The surface this antibody covers on its target, a DUF551 domain-containing protein from Mesorhizobium, is mostly loop with a little strand. Hydrophobic side chains sit there among polar and charged ones.

Target sequence: MWNPIASAPYGRSLEVAVIDDDGLHTLIFPCEKGREGWKNATNGARVDIRPTHWRDWEPKNKQPG

Starting antibody Fv: VH: QVQLVQSGAEVKKPGSSVKVSCKASGYPSVIHNANWVRQAPGQGLEWIGQIASAFRLRNYNAKFQGRVTITVDKSTTTAYMELSSLRSEDTAVYFCAGIDTELKLPGFGYWGQGTTVTVSS VL: DIQMTQSPSSLSASVGDRVTITCKASQDIKNYLAWYQQKPGKAPKFLIYYASTLGWGVPDRFSGSGSGTDFTLTISSLQPEDFATYFCQQLFSNPWTFGQGTKLEIK

The predicted pose of the binder on its target:
Amino acid sequence: MWNPIASAPYGRSLEVAVIDDDGLHTLIFPCEKGREGWKNATNGARVDIRPTHWRDWEPKNKQPG
Amino acid sequence: QVQLVQSGAEVKKPGSSVKVSCKASGYPSVIHNANWVRQAPGQGLEWIGQIASAFRLRNYNAKFQGRVTITVDKSTTTAYMELSSLRSEDTAVYFCAGIDTELKLPGFGYWGQGTTVTVSS
Amino acid sequence: DIQMTQSPSSLSASVGDRVTITCKASQDIKNYLAWYQQKPGKAPKFLIYYASTLGWGVPDRFSGSGSGTDFTLTISSLQPEDFATYFCQQLFSNPWTFGQGTKLEIK
Repeated sequence: MWNPIASAPYGRSLEVAVIDDDGLHTLIFPCEKGREGWKNATNGARVDIRPTHWRDWEPKNKQPG
Repeated sequence: QVQLVQSGAEVKKPGSSVKVSCKASGYPSVIHNANWVRQAPGQGLEWIGQIASAFRLRNYNAKFQGRVTITVDKSTTTAYMELSSLRSEDTAVYFCAGIDTELKLPGFGYWGQGTTVTVSS
Repeated sequence: DIQMTQSPSSLSASVGDRVTITCKASQDIKNYLAWYQQKPGKAPKFLIYYASTLGWGVPDRFSGSGSGTDFTLTISSLQPEDFATYFCQQLFSNPWTFGQGTKLEIK
């Protein structure tokens, strides 16, 4: 289900996580791996984060559509 | 079930600093995504900043950049907001708020009771 | 910064009325919009996230709609406990700005 961050693809909307001794931690926005680091895929802003795991961002049915 | 309990009211002089605490009980992951919001007397709500501590992510409203530091002590499940170089216009009620990131839904679902900070000579 | 403009700034209504409050963003925020209720002397209470999803335990007389720049909070049958100030908030981009608030008074 969750993949180690080293295998994260570039140019795709991803759900990123930190998995540590306190459990699973996620963000409320999709991220995209770029050559120059991570960005918020919704608004394009750079984010300085160190995720440990990833999976594909799956849109919820609550998205306008 | 989730509660955010904040430290008591503070009276400060201009130029000093204040550090407000926010202790979480119930769901511990709420403290990892702490937000701070203030409300001056008779005014609306103003977002100060956030921390996503597991990600080492801190985002501050540019209005407060350089004067605010948001931290989390996970051993005590407590978030802190420190505001330095206080001015009279910093007089407000300061709230901590939390996000439930598992839902992937933006919104502050959990709020502390507020801490009144008064800055006067 | 994204400006959030609420209308009206205040209104009076009777128990049982249908009440509508609007919130307009100065730019497209998709559906990254939350609504809150705040009673005097209290912290805000979460009502709706993602423009239309009810928070846990929120009565179903509350509903939200809209996307992009125009959003609406509706109370289908006003109750006495709904006297409060209501705020919208965008969570699309830093800073996560709030609207100026709408004060709802019960006649």

Every structure and binding outcome here is computed, not measured. H: and L: mark the antibody's heavy and light chains, unprefixed residues belong to the target, and numbering runs sequentially along each chain. Each round is compared with the reference, the best design so far, which is initially the starting Fv.

## Round 1

Problem: Is the variant with H:K104I and L:S93T likely to gain or lose affinity?

Solution: It is predicted to lose affinity, so the reference stays. In CDR-H3, H:Lys104 forms a salt bridge with Glu15 and lies against Trp57. Isoleucine keeps Trp57 and reaches Ile28 and Lys60, but cannot pair with Glu15, and H:Thr101 loses its packing against Ile28. L:Thr93 grazes Asn43, as serine does. The lost polar pairing is a plausible cause, though the two changes are not separated.

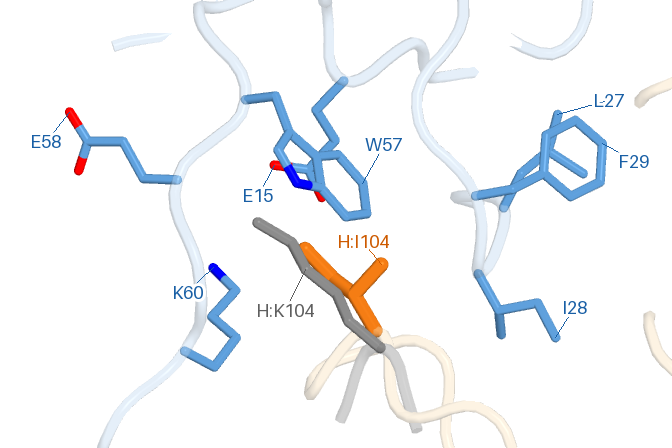
H:K104I near Glu15, Ile28 and Trp57, with the old side chain gray, the new one orange and target residues blue. Here and below, any dashes link polar atoms that lie close in one sampled model; the text follows the consensus of the predictions, so the two can differ.

## Round 2

Problem: True or false: the H:E102Y variant binds less tightly than the reference.

Solution: False; predicted binding is roughly equal, and the change is not kept. Glutamate and tyrosine both only brush Thr26, which suggests that this CDR-H3 side chain contributes little.

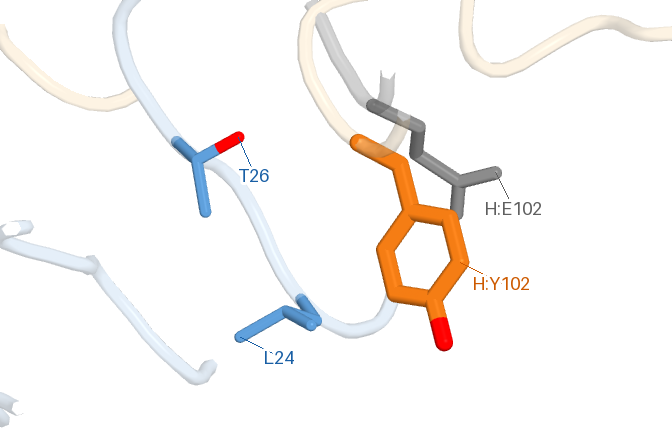
H:E102Y beside target Leu24 and Thr26.

## Round 3

Problem: Does binding survive H:L57P, H:L103N, H:L105G and L:S93F intact?

Solution: No, predicted binding weakens sharply, and all four are dropped. In the reference, H:Leu57 of CDR-H2 rests on Ile49, while the other three hardly meet the target. The variant cannot be placed reliably, so its contacts are unknown. Proline restricts a backbone and glycine loosens it, so the loops may change shape.

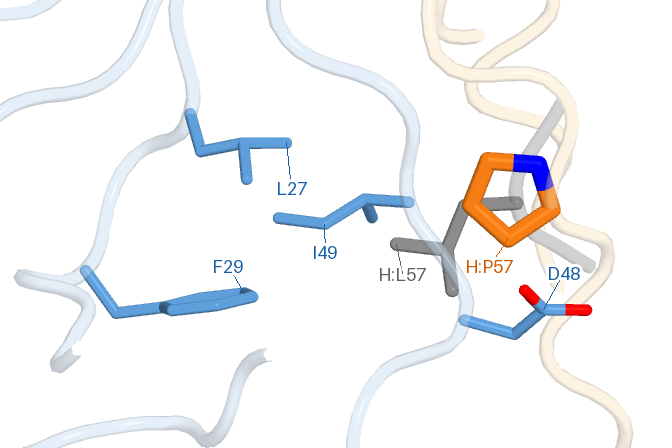
H:L57P with target Leu27, Phe29 and Ile49.

## Round 4

Problem: Is the variant with H:F55L and H:K104P a weaker or stronger partner?

Solution: Much weaker, by prediction, and the reference stands. H:Phe55 of CDR-H2 nestles among Val16, Ala17, Val18, His25, Thr26, Leu27, Ile49 and Pro51. No dependable model of the new complex emerges, but leucine would offer this largely hydrophobic patch less surface, and proline cannot replace the salt bridge from H:Lys104 to Glu15. Either change could be costly.

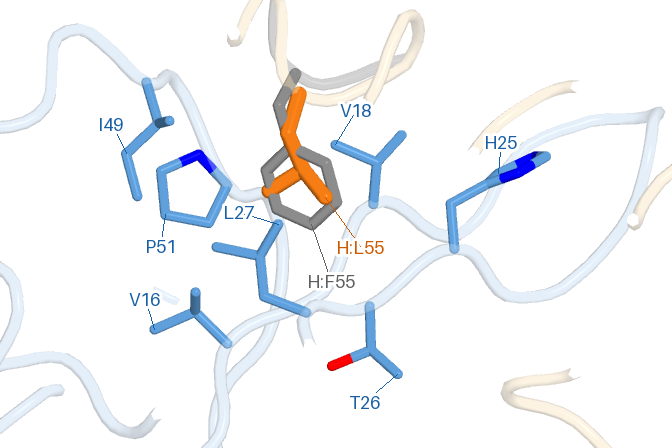
H:F55L amid target Val18, His25, Leu27 and Ile49.

## Round 5

Problem: What is the net effect of L:Y32P on binding?

Solution: Essentially none is predicted, and the change is set aside. L:Tyr32 in CDR-L1 leans on Thr42 and hydrogen-bonds to it, whereas proline makes no lasting contact. Those tyrosine contacts apparently add little.

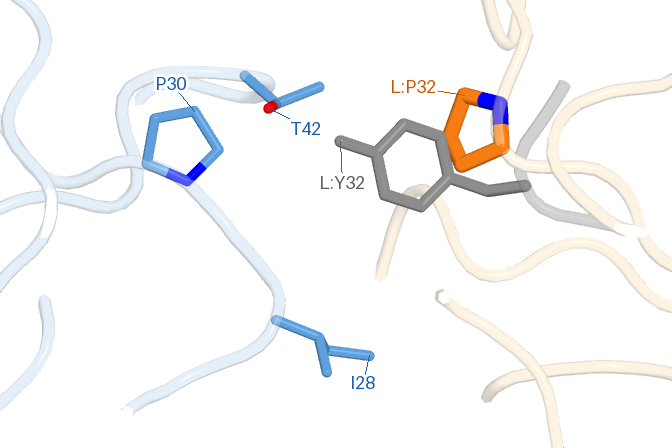
L:Y32P near target Ile28, Pro30 and Thr42.

## Round 6

Problem: What happens to binding in the H:H32F variant?

Solution: It is expected to stay put, so histidine remains. Both rings lie against Asp22 and His25, suggesting that this CDR-H1 contact does not depend on histidine's polar nitrogens.

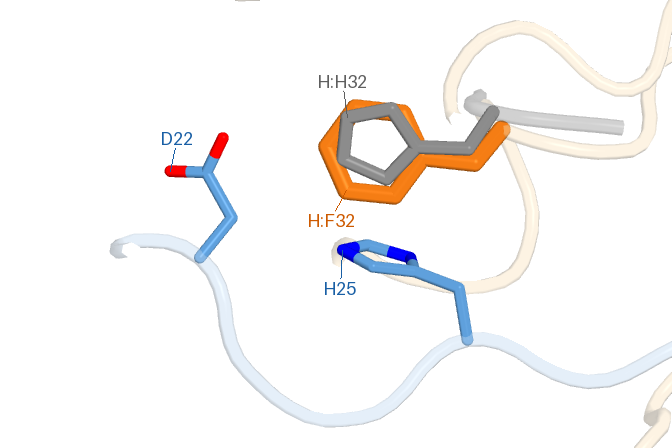
H:H32F beside target Asp22 and His25.

## Round 7

Problem: Assess whether H:K104Q is likely to gain or lose affinity.

Solution: Likely neither; computed affinity holds, and lysine stays. Glutamine replaces the salt bridge to Glu15 with a hydrogen bond, keeps Trp57 and adds Lys60. It also removes a positive charge near Arg55. A polar partner for Glu15 may therefore be enough, charged or not.

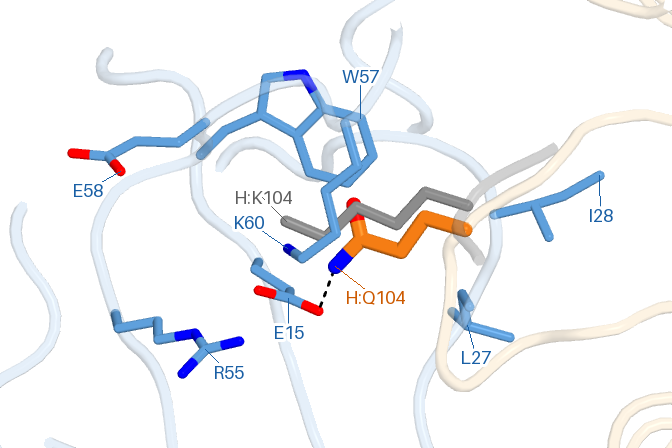
H:K104Q among target Glu15, Arg55, Trp57 and Lys60.

## Round 8

Problem: True or false: the variant with H:A54L and H:L57I binds less tightly than the reference.

Solution: True, it is predicted to bind far less tightly and is discarded. H:Ala54 in CDR-H2 fits against Val18 and His25. Leucine keeps only His25, and H:His32 loses its own contact with that residue. H:Ile57 adds Leu27 to Ile49, H:Arg56 gains Arg50 and L:Trp56 gains Pro64, yet these do not compensate. The bulk of H:Leu54 may shift the antibody's seating.

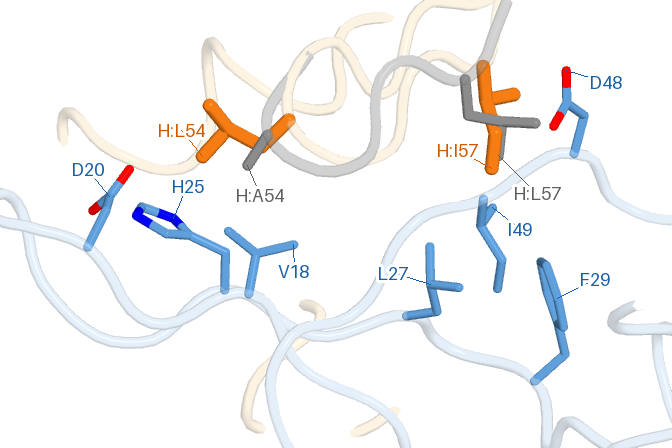
H:A54L and H:L57I with target Val18, His25, Leu27 and Ile49.

## Round 9

Problem: Does binding survive H:L57I and H:L105Y intact?

Solution: Yes, modelled binding is intact, though neither change is adopted. H:Ile57 meets Ile49 as leucine does, and H:Tyr105 only skims Ile28, also like leucine. H:Thr101 loses packing against Thr26 at no evident cost. Since H:L57I is tolerated here, H:A54L becomes the likelier cause of the loss in round 8.

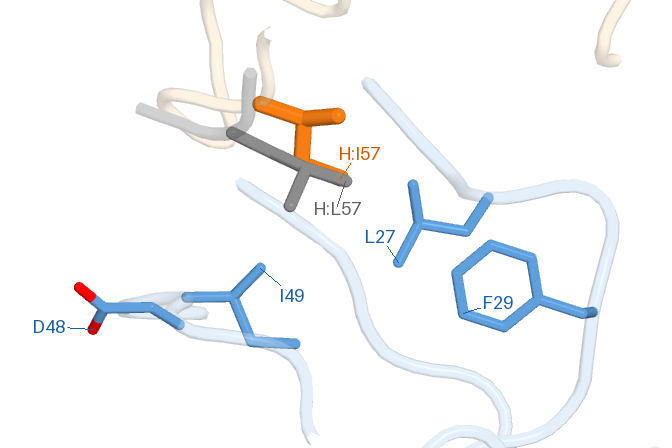
H:L57I near target Leu27 and Ile49.

## Round 10

Problem: Do H:R56Y, H:L57Q, L:F92Y and L:S93T make a weaker or stronger partner?

Solution: Weaker, the prediction says, so none is kept. In CDR-L3, L:Tyr92 preserves the packing against Thr42 and Asn43 and the backbone hydrogen bond to Asn43, which L:Thr93 still grazes. H:Tyr56 gives up a faint contact with Asp48. H:Gln57 keeps Ile49 and adds a hydrogen bond to the Asp48 backbone. These contacts do not explain the loss, although burying a polar amide beside Ile49 might contribute.

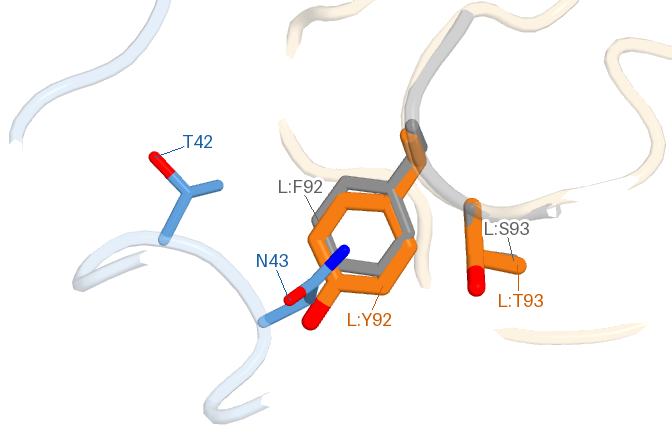
L:F92Y and L:S93T beside target Thr42 and Asn43.

## Round 11

Problem: What is the net effect of H:A54G, H:L105E, H:G109D and L:T53N?

Solution: A net gain in predicted binding, and all four enter the reference. H:Gly54 meets Val18 and His25 more lightly than alanine does. H:Glu105 loses leucine's slight touch on Ile28, H:Asp109 has no stable contact, like the glycine it replaces, and L:Asn53 newly brushes Lys62. Nothing here accounts for the gain, and no single change can take the credit.

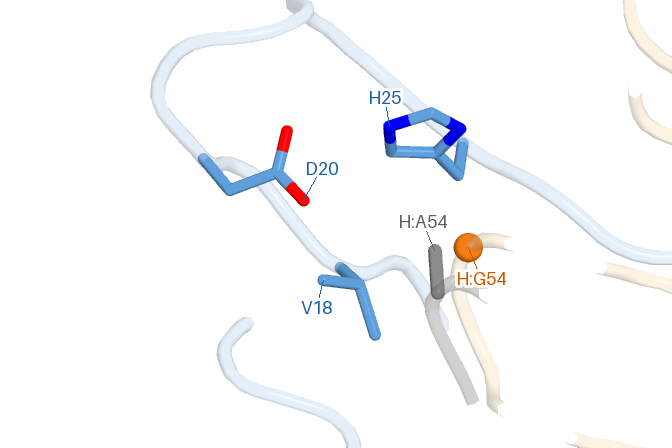
H:A54G near target Val18, Asp20 and His25.

## Round 12

Problem: What happens to binding with L:Y32W?

Solution: It is predicted to rise, and tryptophan is carried forward. The hydrogen bond to Thr42 goes, but the larger ring spreads over Ile28, Phe29 and Pro30 as well as Thr42. Elsewhere, H:Leu57 gains Val47 and L:Tyr50 gains Lys60. Covering this hydrophobic stretch probably helps. Neither tyrosine nor proline does so, which fits their tie in round 5.

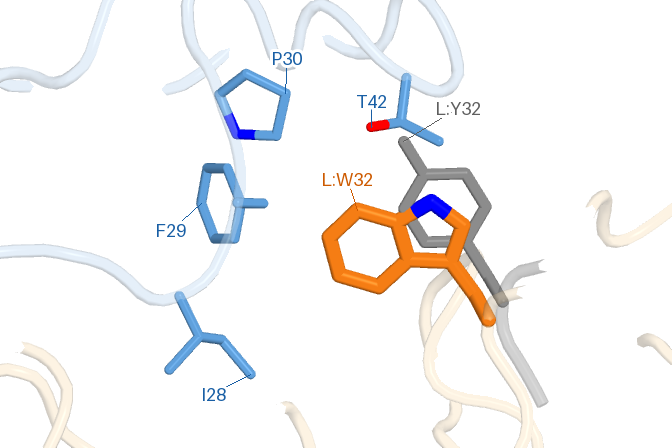
L:Y32W with target Ile28, Phe29, Pro30 and Thr42.

## Round 13

Problem: Assess whether the variant with H:S29I and H:A52Y is likely to gain or lose affinity.

Solution: It is expected to gain, and becomes the reference. H:Ala52 in CDR-H2 scarcely reaches Leu27, whereas tyrosine lies against both Leu27 and Phe29. H:Ile29 adds only a glancing contact with Leu24, and L:Trp32 lets go of Ile28. The new aromatic packing is the more visible explanation, but neither change is tested alone.

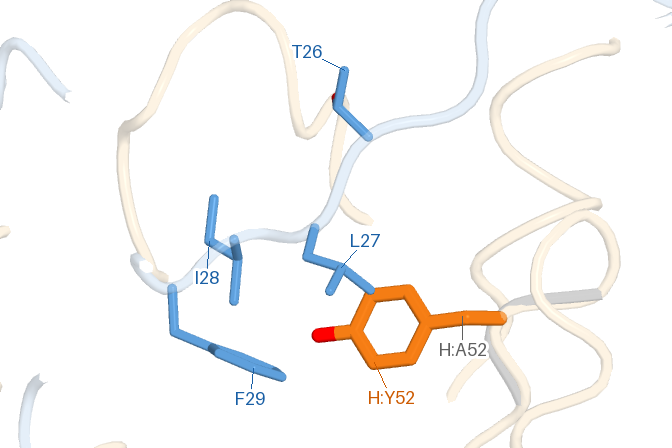
H:A52Y beside target Leu27 and Phe29.

## Round 14

Problem: True or false: with H:G54T, H:F55L, L:W32L and L:Y49E, the antibody binds less tightly than the reference.

Solution: True; computed binding is far weaker, and the reference holds. H:Leu55 retains only Val18 and Leu27 from phenylalanine's broad patch. L:Leu32 loses Phe29 and Pro30 and hardly reaches Thr42. H:Thr54 gains a hydrogen bond to His25, and framework L:Glu49 a salt bridge to Lys60. However, H:His32 loses packing against His25, H:Lys74 loses packing against Asp22, and H:Thr101 loses its hydrogen bond to the Thr26 backbone. The new polar links seem unable to offset two missing rings and possible crowding by H:Thr54.

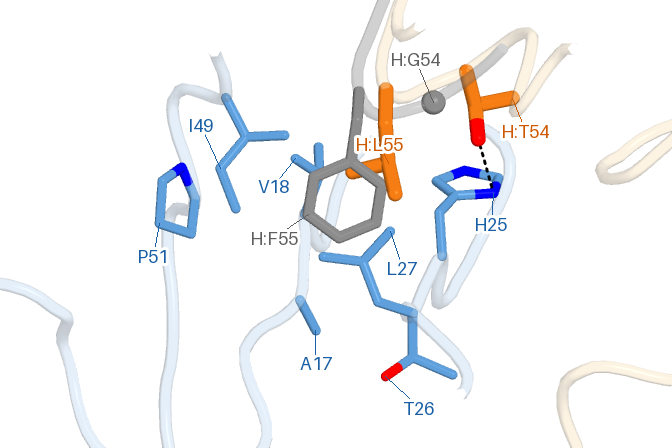
H:F55L and H:G54T among target Val18, His25, Leu27 and Ile49.

## Round 15

Problem: Does binding survive H:H32N, H:Y52N, H:L57M and H:I99V intact?

Solution: No, it is predicted to weaken, and the changes are dropped. H:Asn52 trades packing against Leu27 and Phe29 for a hydrogen bond to the Thr26 backbone. H:Met57 loses Val47 and only skims Leu27 and Ile49, while H:Asn32 and H:Val99 draw back from His25 and Ile28 respectively. Although H:Phe55 picks up Pro51, thinner packing across the changed sites is the probable cause.

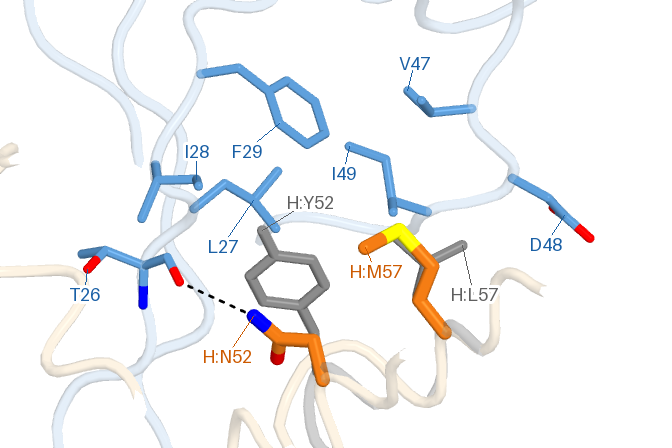
H:Y52N and H:L57M with target Thr26, Leu27, Phe29, Val47 and Ile49.

## What the target asks of a binder

The best design is the reference from round 13, predicted to bind far better than the start. It carries H:S29I, H:A52Y, H:A54G, H:L105E, H:G109D, L:Y32W and L:T53N.

Final sequence: VH: QVQLVQSGAEVKKPGSSVKVSCKASGYPIVIHNANWVRQAPGQGLEWIGQIYSGFRLRNYNAKFQGRVTITVDKSTTTAYMELSSLRSEDTAVYFCAGIDTELKEPGFDYWGQGTTVTVSS VL: DIQMTQSPSSLSASVGDRVTITCKASQDIKNWLAWYQQKPGKAPKFLIYYASNLGWGVPDRFSGSGSGTDFTLTISSLQPEDFATYFCQQLFSNPWTFGQGTKLEIK

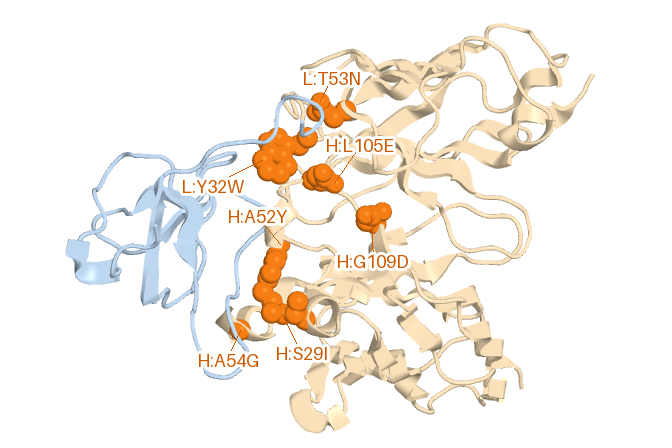
The whole final complex, with the target pale blue, the antibody pale orange and side chains that differ from the start as orange spheres.

The predictions favor broad aromatic cover of the target's hydrophobic residues: H:Phe55 on the patch around Val18, Leu27 and Ile49, H:Tyr52 on Leu27 and Phe29, and L:Trp32 on Phe29 and Pro30. Only the tryptophan's benefit is shown by a lone change. Branched hydrophobic side chains complete the packing, with H:Leu57 against Val47 and Ile49 and H:Ile99 against Ile28.

They also favor a small residue at H:54 and a polar partner for Glu15 at H:104, either lysine or glutamine. The confidently modelled final interface includes hydrogen bonds from H:Thr101 to Thr26, L:Lys30 to Thr42 and L:Phe92 to Asn43. Salt bridges join H:Lys74 to Asp22 and H:Glu105 to Lys60, although the latter is absent when that glutamate first arrives.

Judging from changes made in combination, the predictions argue against bulk at H:54, isoleucine or proline at H:104, proline or glutamine at H:57, and shrinking the three aromatic residues, even in exchange for a new hydrogen bond.